The target is a thioredoxin-like fold domain-containing protein from Bacillaceae, possibly a single domain of it: MEVKLFVSSNINGKIVEKRLKEVINDIGLHAHVEIHHQDPPTLNGFYYTPTLVVNDKVVSSGKVLSKQEMTNFFL

The starting binder is a nanobody, numbered sequentially rather than by an antibody scheme: QLQLVESGGGLVQAGGSLRLSCTASGSTFLMGWFRQGPGKEREFVAVINVDVGNTYYVDSVKGRFTISRDNAKNTLYLQMNSLKSEDTAVYYCAAKTTSNPDKRYWGKGTRVTVSS

The predicted pose of the binder on its target:
């Protein structure tokens, strides 16, 4: 499972990054995780940080995801 | 294709207990439960990592629900204790396989009704 997170260097970005790391650890998920402190690449133009990408699919953009919401995308 | 078959749903009084089962037709690496209450969106309940046994729960069920798995029977369980009316929902088994990690497999669901 490949997981990419695109975040800004702000409090919302820090919250989402912390939550992602916690979920990965809590589940014991063997995922290849990349944290990018930049806007997502121009795939279709209008993605905003935070953006979560799972297996090359954008599953969330512009939302400060809860841990429960992240788990919904992993399971 | 992986098949998931749930059982164990029913009518139970508040404060009571119920155990759900889900049998998988093949190998999985994540298994879990979702539920959909009347007029609500489907929500995550609990997950187990099949390989390492780690578990994770939504906050509203922590301490009341226990997810577990019998590897020999390829069966997932959800023990539900101290049931509340808010737990009334159709409960769905969900799983992922290593051979198709992009696909989530679903059971048909089992109905749980908690009466006051």
């Amino acid at each position: 499972m490949e997981v990419k997170l695109f975040v800004s260097s702000n409090i919302n970005g820090k919250i989402v990054e912390k939550r992602l790391k916690e979920v990965i650890n809590d589940i014991g998920l063997h995922a290849h995780v990349e944290i990018h402190h930049q806007d997502p690449p121009t795939l279709n133009g209008f993605y905003y940080t935070p953006t979560l990408v799972v297996n090359d699919k954008v599953v969330s953009s512009g939302k400060v995801l809860s841990k429960q919401e992240m788990t919904n995308f992993f399971l | 294709q992986l098949q998931l078959v749930e059982s164990g749903g029913g009518l139970v009084q508040a404060g009571g207990s119920l155990r759900l089962s889900c049998t998988a037709s093949g190998s999985t690496f994540l298994m879990g439960w979702f539920r959909q209450g009347p007029g609500k969106e489907r929500e995550f309940v609990a997950v187990i990592n099949v390989d390492v046994g780690n578990t994770y729960y939504v906050d509203s069920v922590k301490g009341r629900f226990t997810i577990s798995r019998d590897n020999a029977k390829n069966t997932l369980y959800l023990q539900m204790n101290s049931l509340k009316s808010e737990d009334t929902a159709v409960y769905y088994c969900a799983a992922k396989t290593t051979s198709n990690p992009d696909k989530r497999y679903w059971g048909k669901g089992t109905r749980v009704t908690v009466s006051s």

The site joins two helical stretches of the target, Asn25 to Ile27 and Gln68 to Phe74, with the loop from Gly28 to His30 and the terminal Leu75. Target Met1, Asn55 and Asp56 lie alongside. All structures here, like all gains, losses and neutral effects, are computed estimates rather than measurements.

## Step 1: Phe29→Tyr and Asp102→Arg

Binder Phe29 grazes target Met1 and Leu29, while Asp102 hydrogen-bonds to target Asn55. With both changes, predicted binding is stronger, and this design becomes the current lead.

Tyr29 rests against target Leu29 and His30 and bonds to the latter's backbone. Arg102 forms salt bridges with target Glu2 and Asp56. Both the added hydroxyl and the complementary charge plausibly help, but this step cannot separate them.

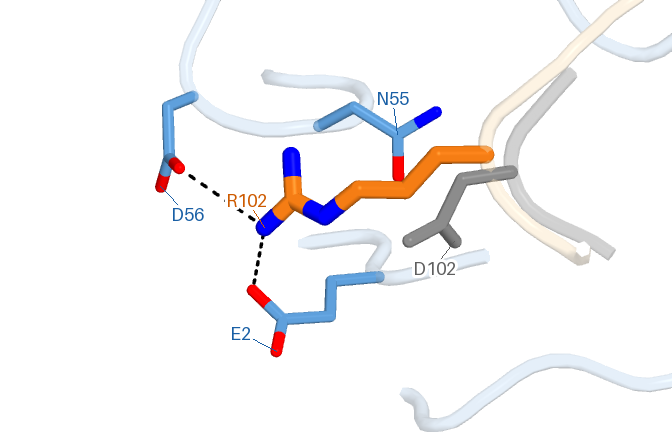
Asp102→Arg near target Glu2, Asn55 and Asp56, with the old side chain (gray) overlaid on the new pose, the new one orange and the target blue. Each close-up shows one of several predicted models, with close polar atoms joined by dashes; the text follows the consensus of the predictions, so the two can differ.

## Step 2: Arg104→Lys

Binder Arg104 hydrogen-bonds to the backbone of target Asn72 and Leu75. Lysine is predicted to be harmless but is not adopted. It retains the contact and bond with Leu75, which apparently suffice here.

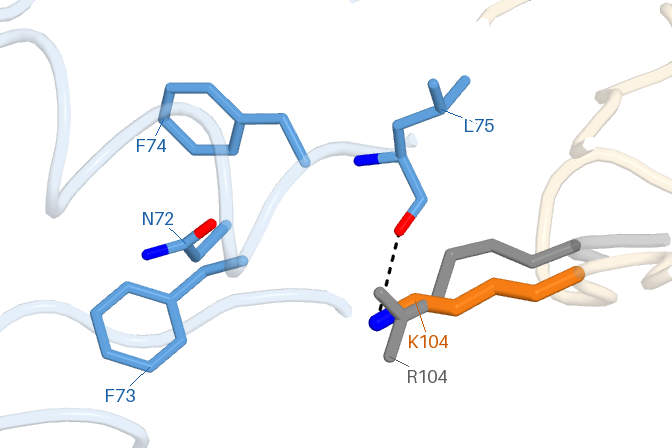
Arg104→Lys beside target Asn72, Phe73, Phe74 and Leu75.

## Step 3: Asn49→Thr

Binder Asn49 bonds to the backbone of target Ile27 and Gly28. Threonine comes out far behind the current lead in the prediction. No reliable pose emerges, but this shorter, branched side chain probably cannot reproduce the amide's hydrogen bonds.

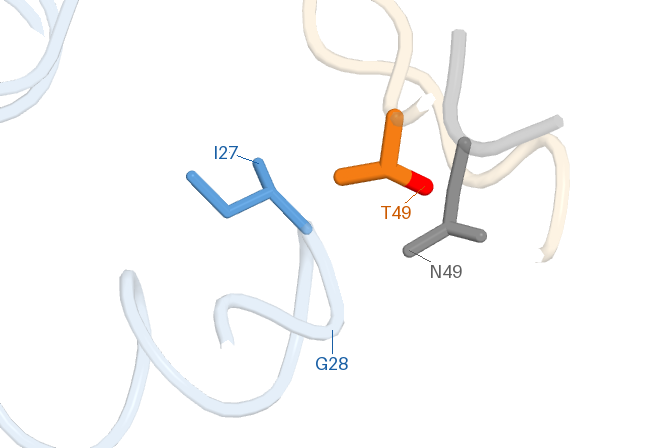
Asn49→Thr with target Ile27 and Gly28.

## Step 4: Asn54→Lys

Binder Asn54 bonds to the backbone of target Asp26. Predicted binding is about the same with lysine, so asparagine stays. Lys54 reaches the backbone of target Asn25 instead, seemingly an even trade.

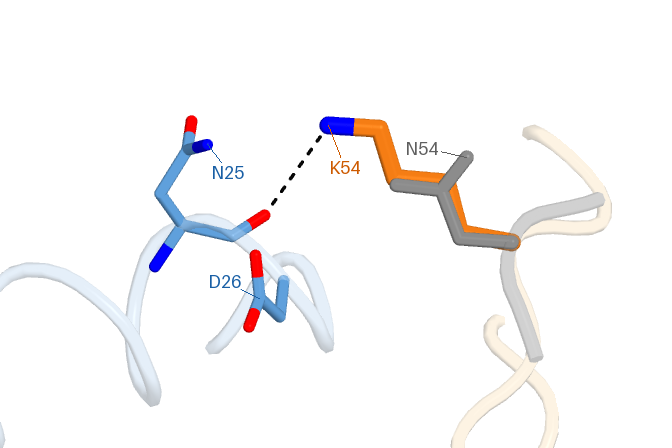
Asn54→Lys near target Asn25 and Asp26.

## Step 5: Asp51→Gln

Binder Asp51 only brushes target His30. The change is computed to be neutral and is set aside. Gln51 does hydrogen-bond to that histidine, but a new bond may merely repay the cost of displacing water.

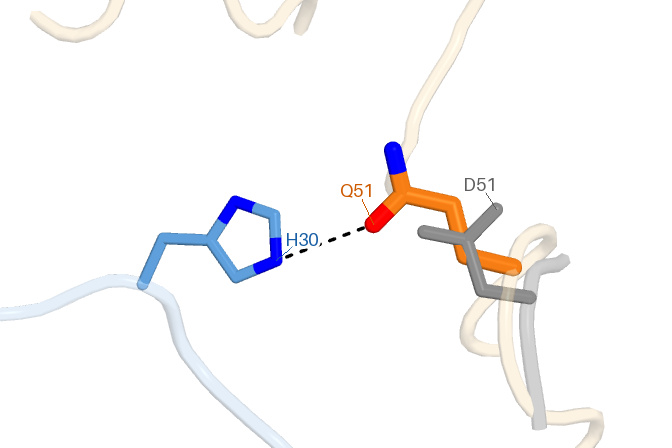
Asp51→Gln beside target His30.

## Step 6: Leu30→Pro

Binder Leu30 sits against target Ile27 and Leu75. Proline is predicted to impair binding severely, and leucine stays. There is no dependable pose to inspect, though proline could both remove hydrophobic contact and distort the binder's backbone.

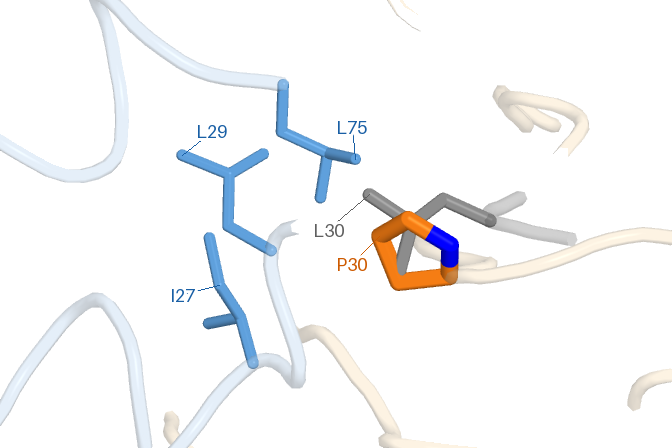
Leu30→Pro with target Ile27, Leu29 and Leu75.

## Step 7: Asn49→Leu

This change replaces the binder amide that bonds to the backbone of target Ile27 and Gly28. Predicted binding is much weaker, with no trustworthy pose, so Asn49 remains. Leucine is similar in size but its side chain cannot hydrogen-bond. Together with threonine, it suggests that both polarity and geometry matter here.

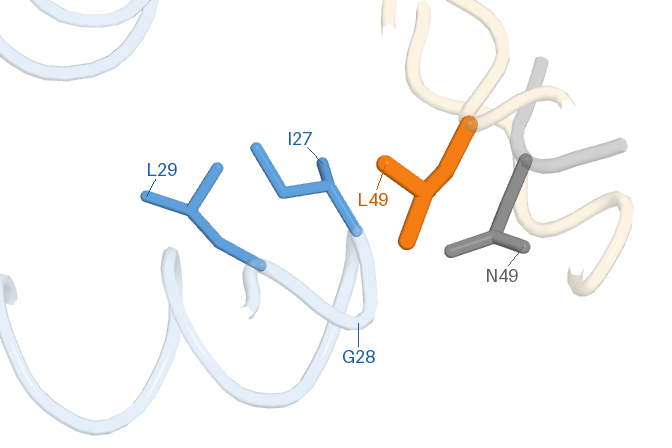
Asn49→Leu near target Ile27, Gly28 and Leu29.

## Step 8: Tyr29→Leu and Lys96→Leu

Binder Tyr29 engages target Leu29 and His30, and Lys96 leans on target Leu75. The pair is computed to be highly unfavorable and is dropped. The pose is uncertain, and losing the tyrosine's contacts, the lysine's charge or both could be responsible.

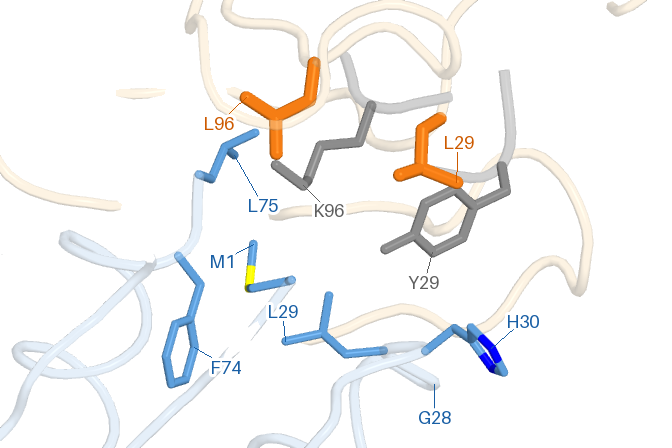
Tyr29→Leu and Lys96→Leu among target Met1, Leu29, His30 and Leu75.

## Step 9: Tyr29→Phe and Asn54→Ser

Binder Tyr29 and Asn54 bond to the target backbone at His30 and Asp26, respectively. This variant comes out behind in the prediction, and the current lead stands. No pose can be placed with confidence. Phenylalanine lacks the hydroxyl and serine has less reach, so either bond might be lost.

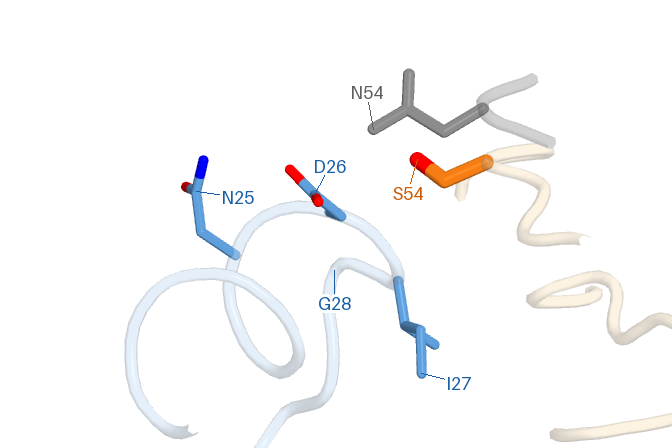
Asn54→Ser beside target Asn25, Asp26, Ile27 and Gly28.

## Step 10: Lys96→Met

Binder Lys96 contacts target Leu75. Methionine leaves predicted binding essentially unchanged and is not kept. It skims target Met1, Leu29, Phe74 and Leu75, while binder Arg104 gains a bond to the backbone of target Phe74. The lysine's charge therefore seems dispensable.

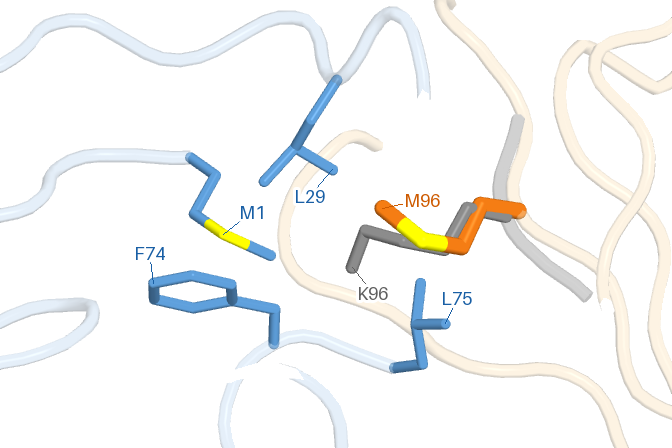
Lys96→Met with target Met1, Leu29, Phe74 and Leu75.

## Step 11: Lys96→Arg

The same binder lysine, lying against target Leu75, now becomes arginine. This is predicted to improve binding, and Arg96 joins the current lead.

It touches target Met1 as well as Leu75 and hydrogen-bonds to the backbone of target Phe73 and Phe74. The end of a helix exposes carbonyl oxygens, which arginine's broad guanidinium group probably bridges better than lysine or methionine can.

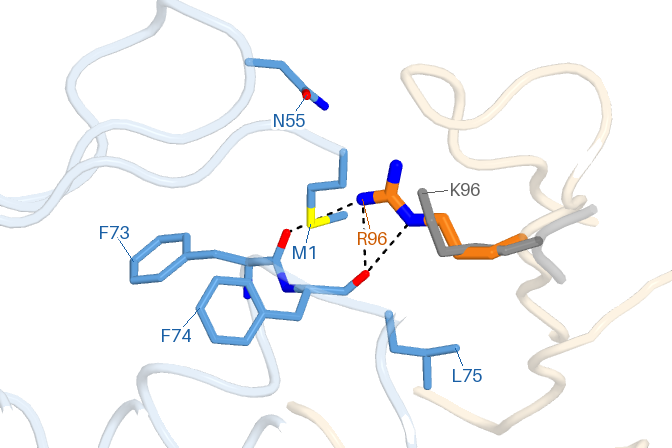
Lys96→Arg near target Met1, Phe73, Phe74 and Leu75.

## Step 12: Tyr56→Leu

Binder Tyr56 lies across target Ile27, Gln68 and Thr71. Leucine is computed to be favorable and is carried forward. It keeps the Ile27 and Thr71 contacts, while binder Phe44 picks up target Gln68. A compact hydrophobic side chain may let the two helices sit more snugly against the binder.

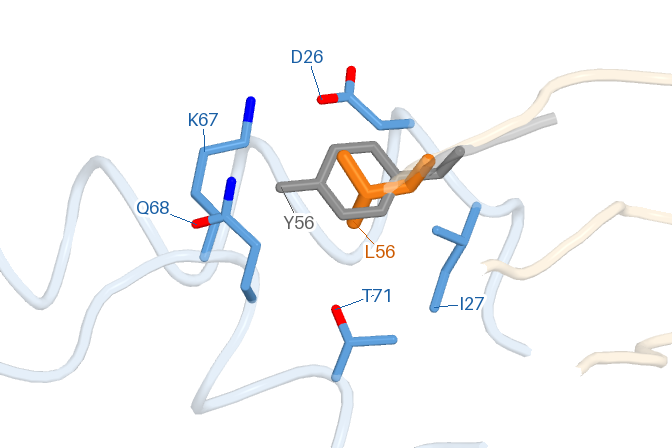
Tyr56→Leu with target Ile27, Gln68 and Thr71.

## Step 13: Tyr29→Asn and Leu56→Asn

Binder Tyr29 meets target Leu29 and His30, while Leu56 meets target Ile27 and Thr71. The pair is predicted to be very harmful and is discarded.

Asn29 makes no lasting contact, and Asn56 only grazes target Asp26 and Ile27. Binder Phe44 also loses its contact with target Gln68 and its bond to Asn72. Small polar side chains likely cover these largely nonpolar patches poorly.

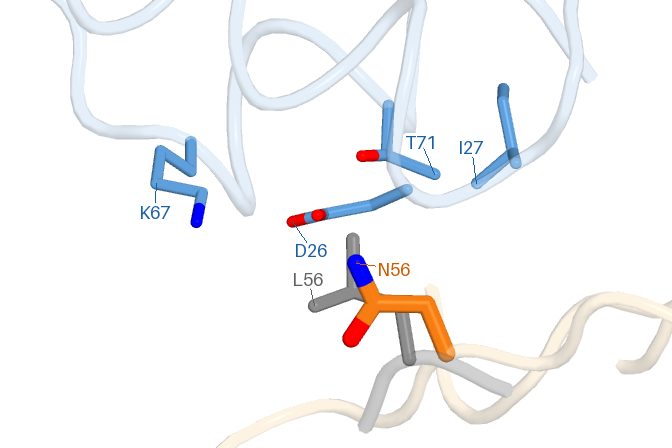
Leu56→Asn near target Asp26, Ile27, Lys67 and Thr71.

## Step 14: Tyr29→Asn

Now binder Tyr29, the partner of target Leu29 and His30, changes alone. Predicted binding is weaker, so tyrosine stays. Asn29 again finds no stable partner, presumably for lack of reach. The drop is smaller than in step 13, suggesting that Leu56→Asn adds its own penalty there.

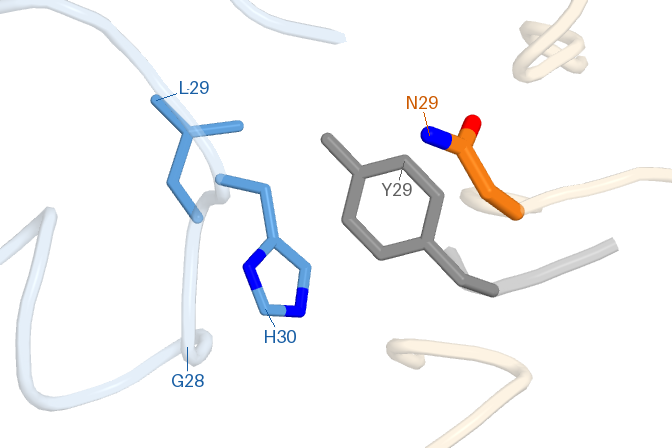
Tyr29→Asn beside target Gly28, Leu29 and His30.

## Step 15: Val47→Ile

Binder Val47 nestles against target Ile27 and Leu75. Isoleucine comes out far behind in the prediction and is rejected.

Ile47 keeps both contacts and adds target Thr71. Elsewhere, binder Tyr29 loses target Leu29, binder Leu30 loses target Ile27, and binder Arg96 loses its bond to target Phe73. The extra carbon may wedge the surfaces apart, so a local gain in contact can mislead.

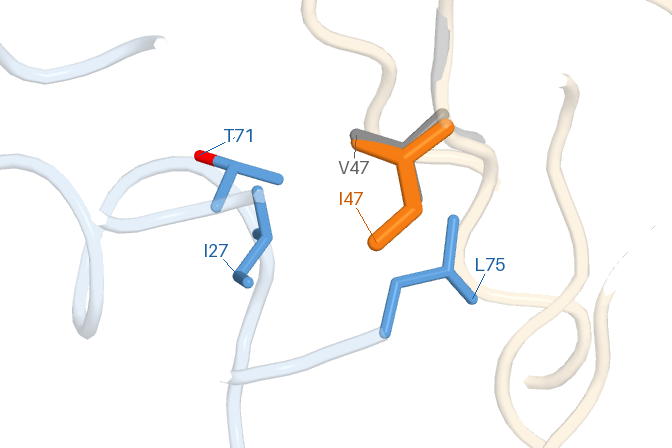
Val47→Ile with target Ile27, Thr71 and Leu75.

## Step 16: Leu30→Trp and Leu56→Glu

Both binder leucines touch target Ile27, and Leu56 also reaches target Thr71. Predicted binding is far weaker, so neither change is kept. Without a credible pose, the cause is open: tryptophan may crowd the site, or glutamate may bury a charge against a nonpolar surface.

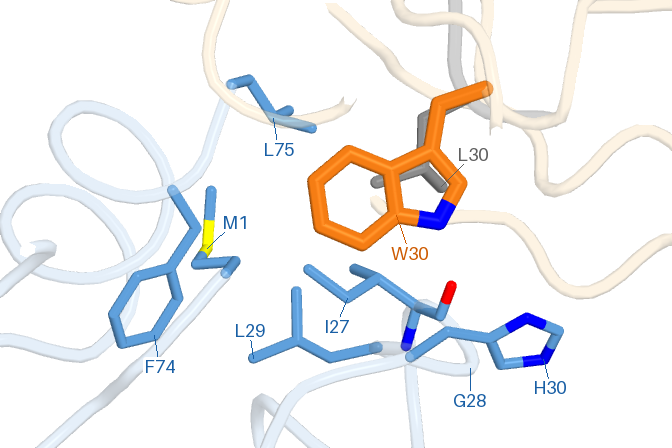
Leu30→Trp among target Met1, Ile27, Leu29, Phe74 and Leu75.

## Step 17: Arg102→Gly

Binder Arg102 bonds to the backbone of target Asn55 and forms a salt bridge with target Asp56. Glycine is computed to be strongly unfavorable, and arginine remains. Gly102 scarcely reaches Asn55, and binder Phe44 loses its bond to target Asn72. The arginine's reach and charge probably anchor this edge, and glycine may also loosen the binder's loop.

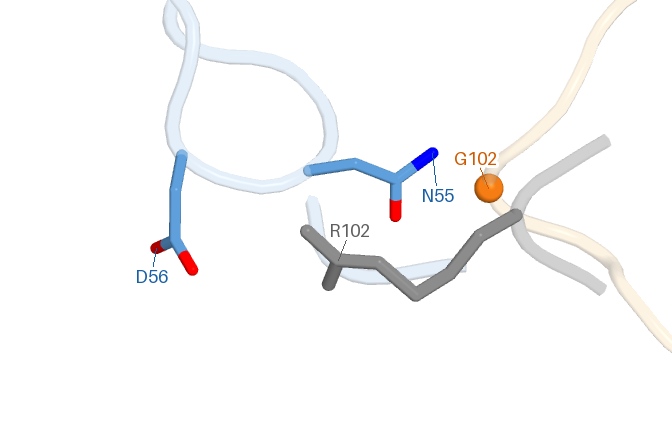
Arg102→Gly near target Asn55 and Asp56.

## Step 18: Arg104→Lys

In the current lead, binder Arg104 bonds to the backbone of target Asn72, Phe73 and Leu75. Lysine is predicted to impair binding greatly and is not adopted.

Lys104 holds only target Leu75, and binder Arg96 loses its bond to Phe73 and its contact with Leu75. The same change is neutral in step 2, before Arg96 and Leu56 arrive. The two arginines may now support each other, so a tolerated change needs retesting when its surroundings shift.

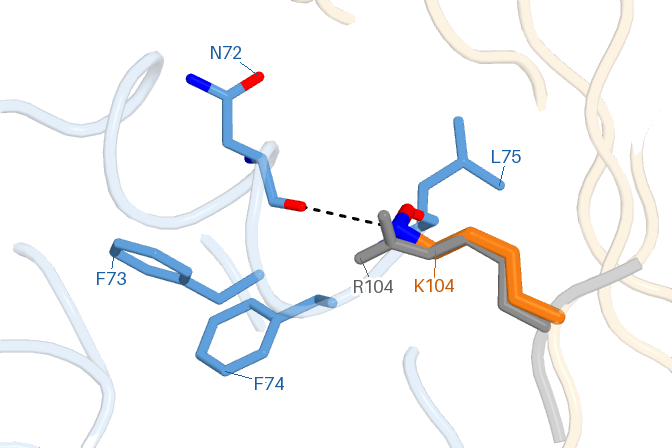
Arg104→Lys with target Asn72, Phe73, Phe74 and Leu75.

## What this target wants

The best design carries Phe29→Tyr, Tyr56→Leu, Lys96→Arg and Asp102→Arg. It comes out far ahead of the start in the prediction, though its modelled interface is only moderately certain.

Its sequence is: QLQLVESGGGLVQAGGSLRLSCTASGSTYLMGWFRQGPGKEREFVAVINVDVGNTLYVDSVKGRFTISRDNAKNTLYLQMNSLKSEDTAVYYCAARTTSNPRKRYWGKGTRVTVSS

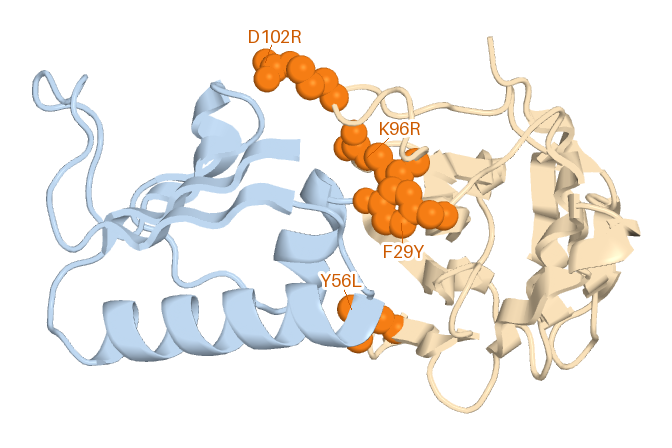
The final complex, with the target pale blue, the binder pale orange and side chains that differ from the start as orange spheres.

The predictions favor a closely fitted hydrophobic center around target Ile27, Thr71 and Leu75, with leucine at binder positions 30 and 56 and valine at 47. Binder Phe34 and Phe44 also line this patch, though neither is tested.

Around that center, they favor hydrogen bonds to the target's backbone. Binder Tyr29 reaches target His30, Asn49 holds target Ile27, and Arg96 and Arg104 clasp the target's C-terminal end. Binder Arg102 adds a positive charge opposite target Asp56. Binder positions 51 and 54 seem more forgiving, accepting glutamine and lysine respectively.

The predictions argue against extra bulk at binder position 47, proline at 30, threonine or leucine at 49, and shorter side chains at 29, 102 or, in the final setting, 104. Tryptophan at 30 and asparagine or glutamate at 56 also look risky, although that evidence comes only from paired changes.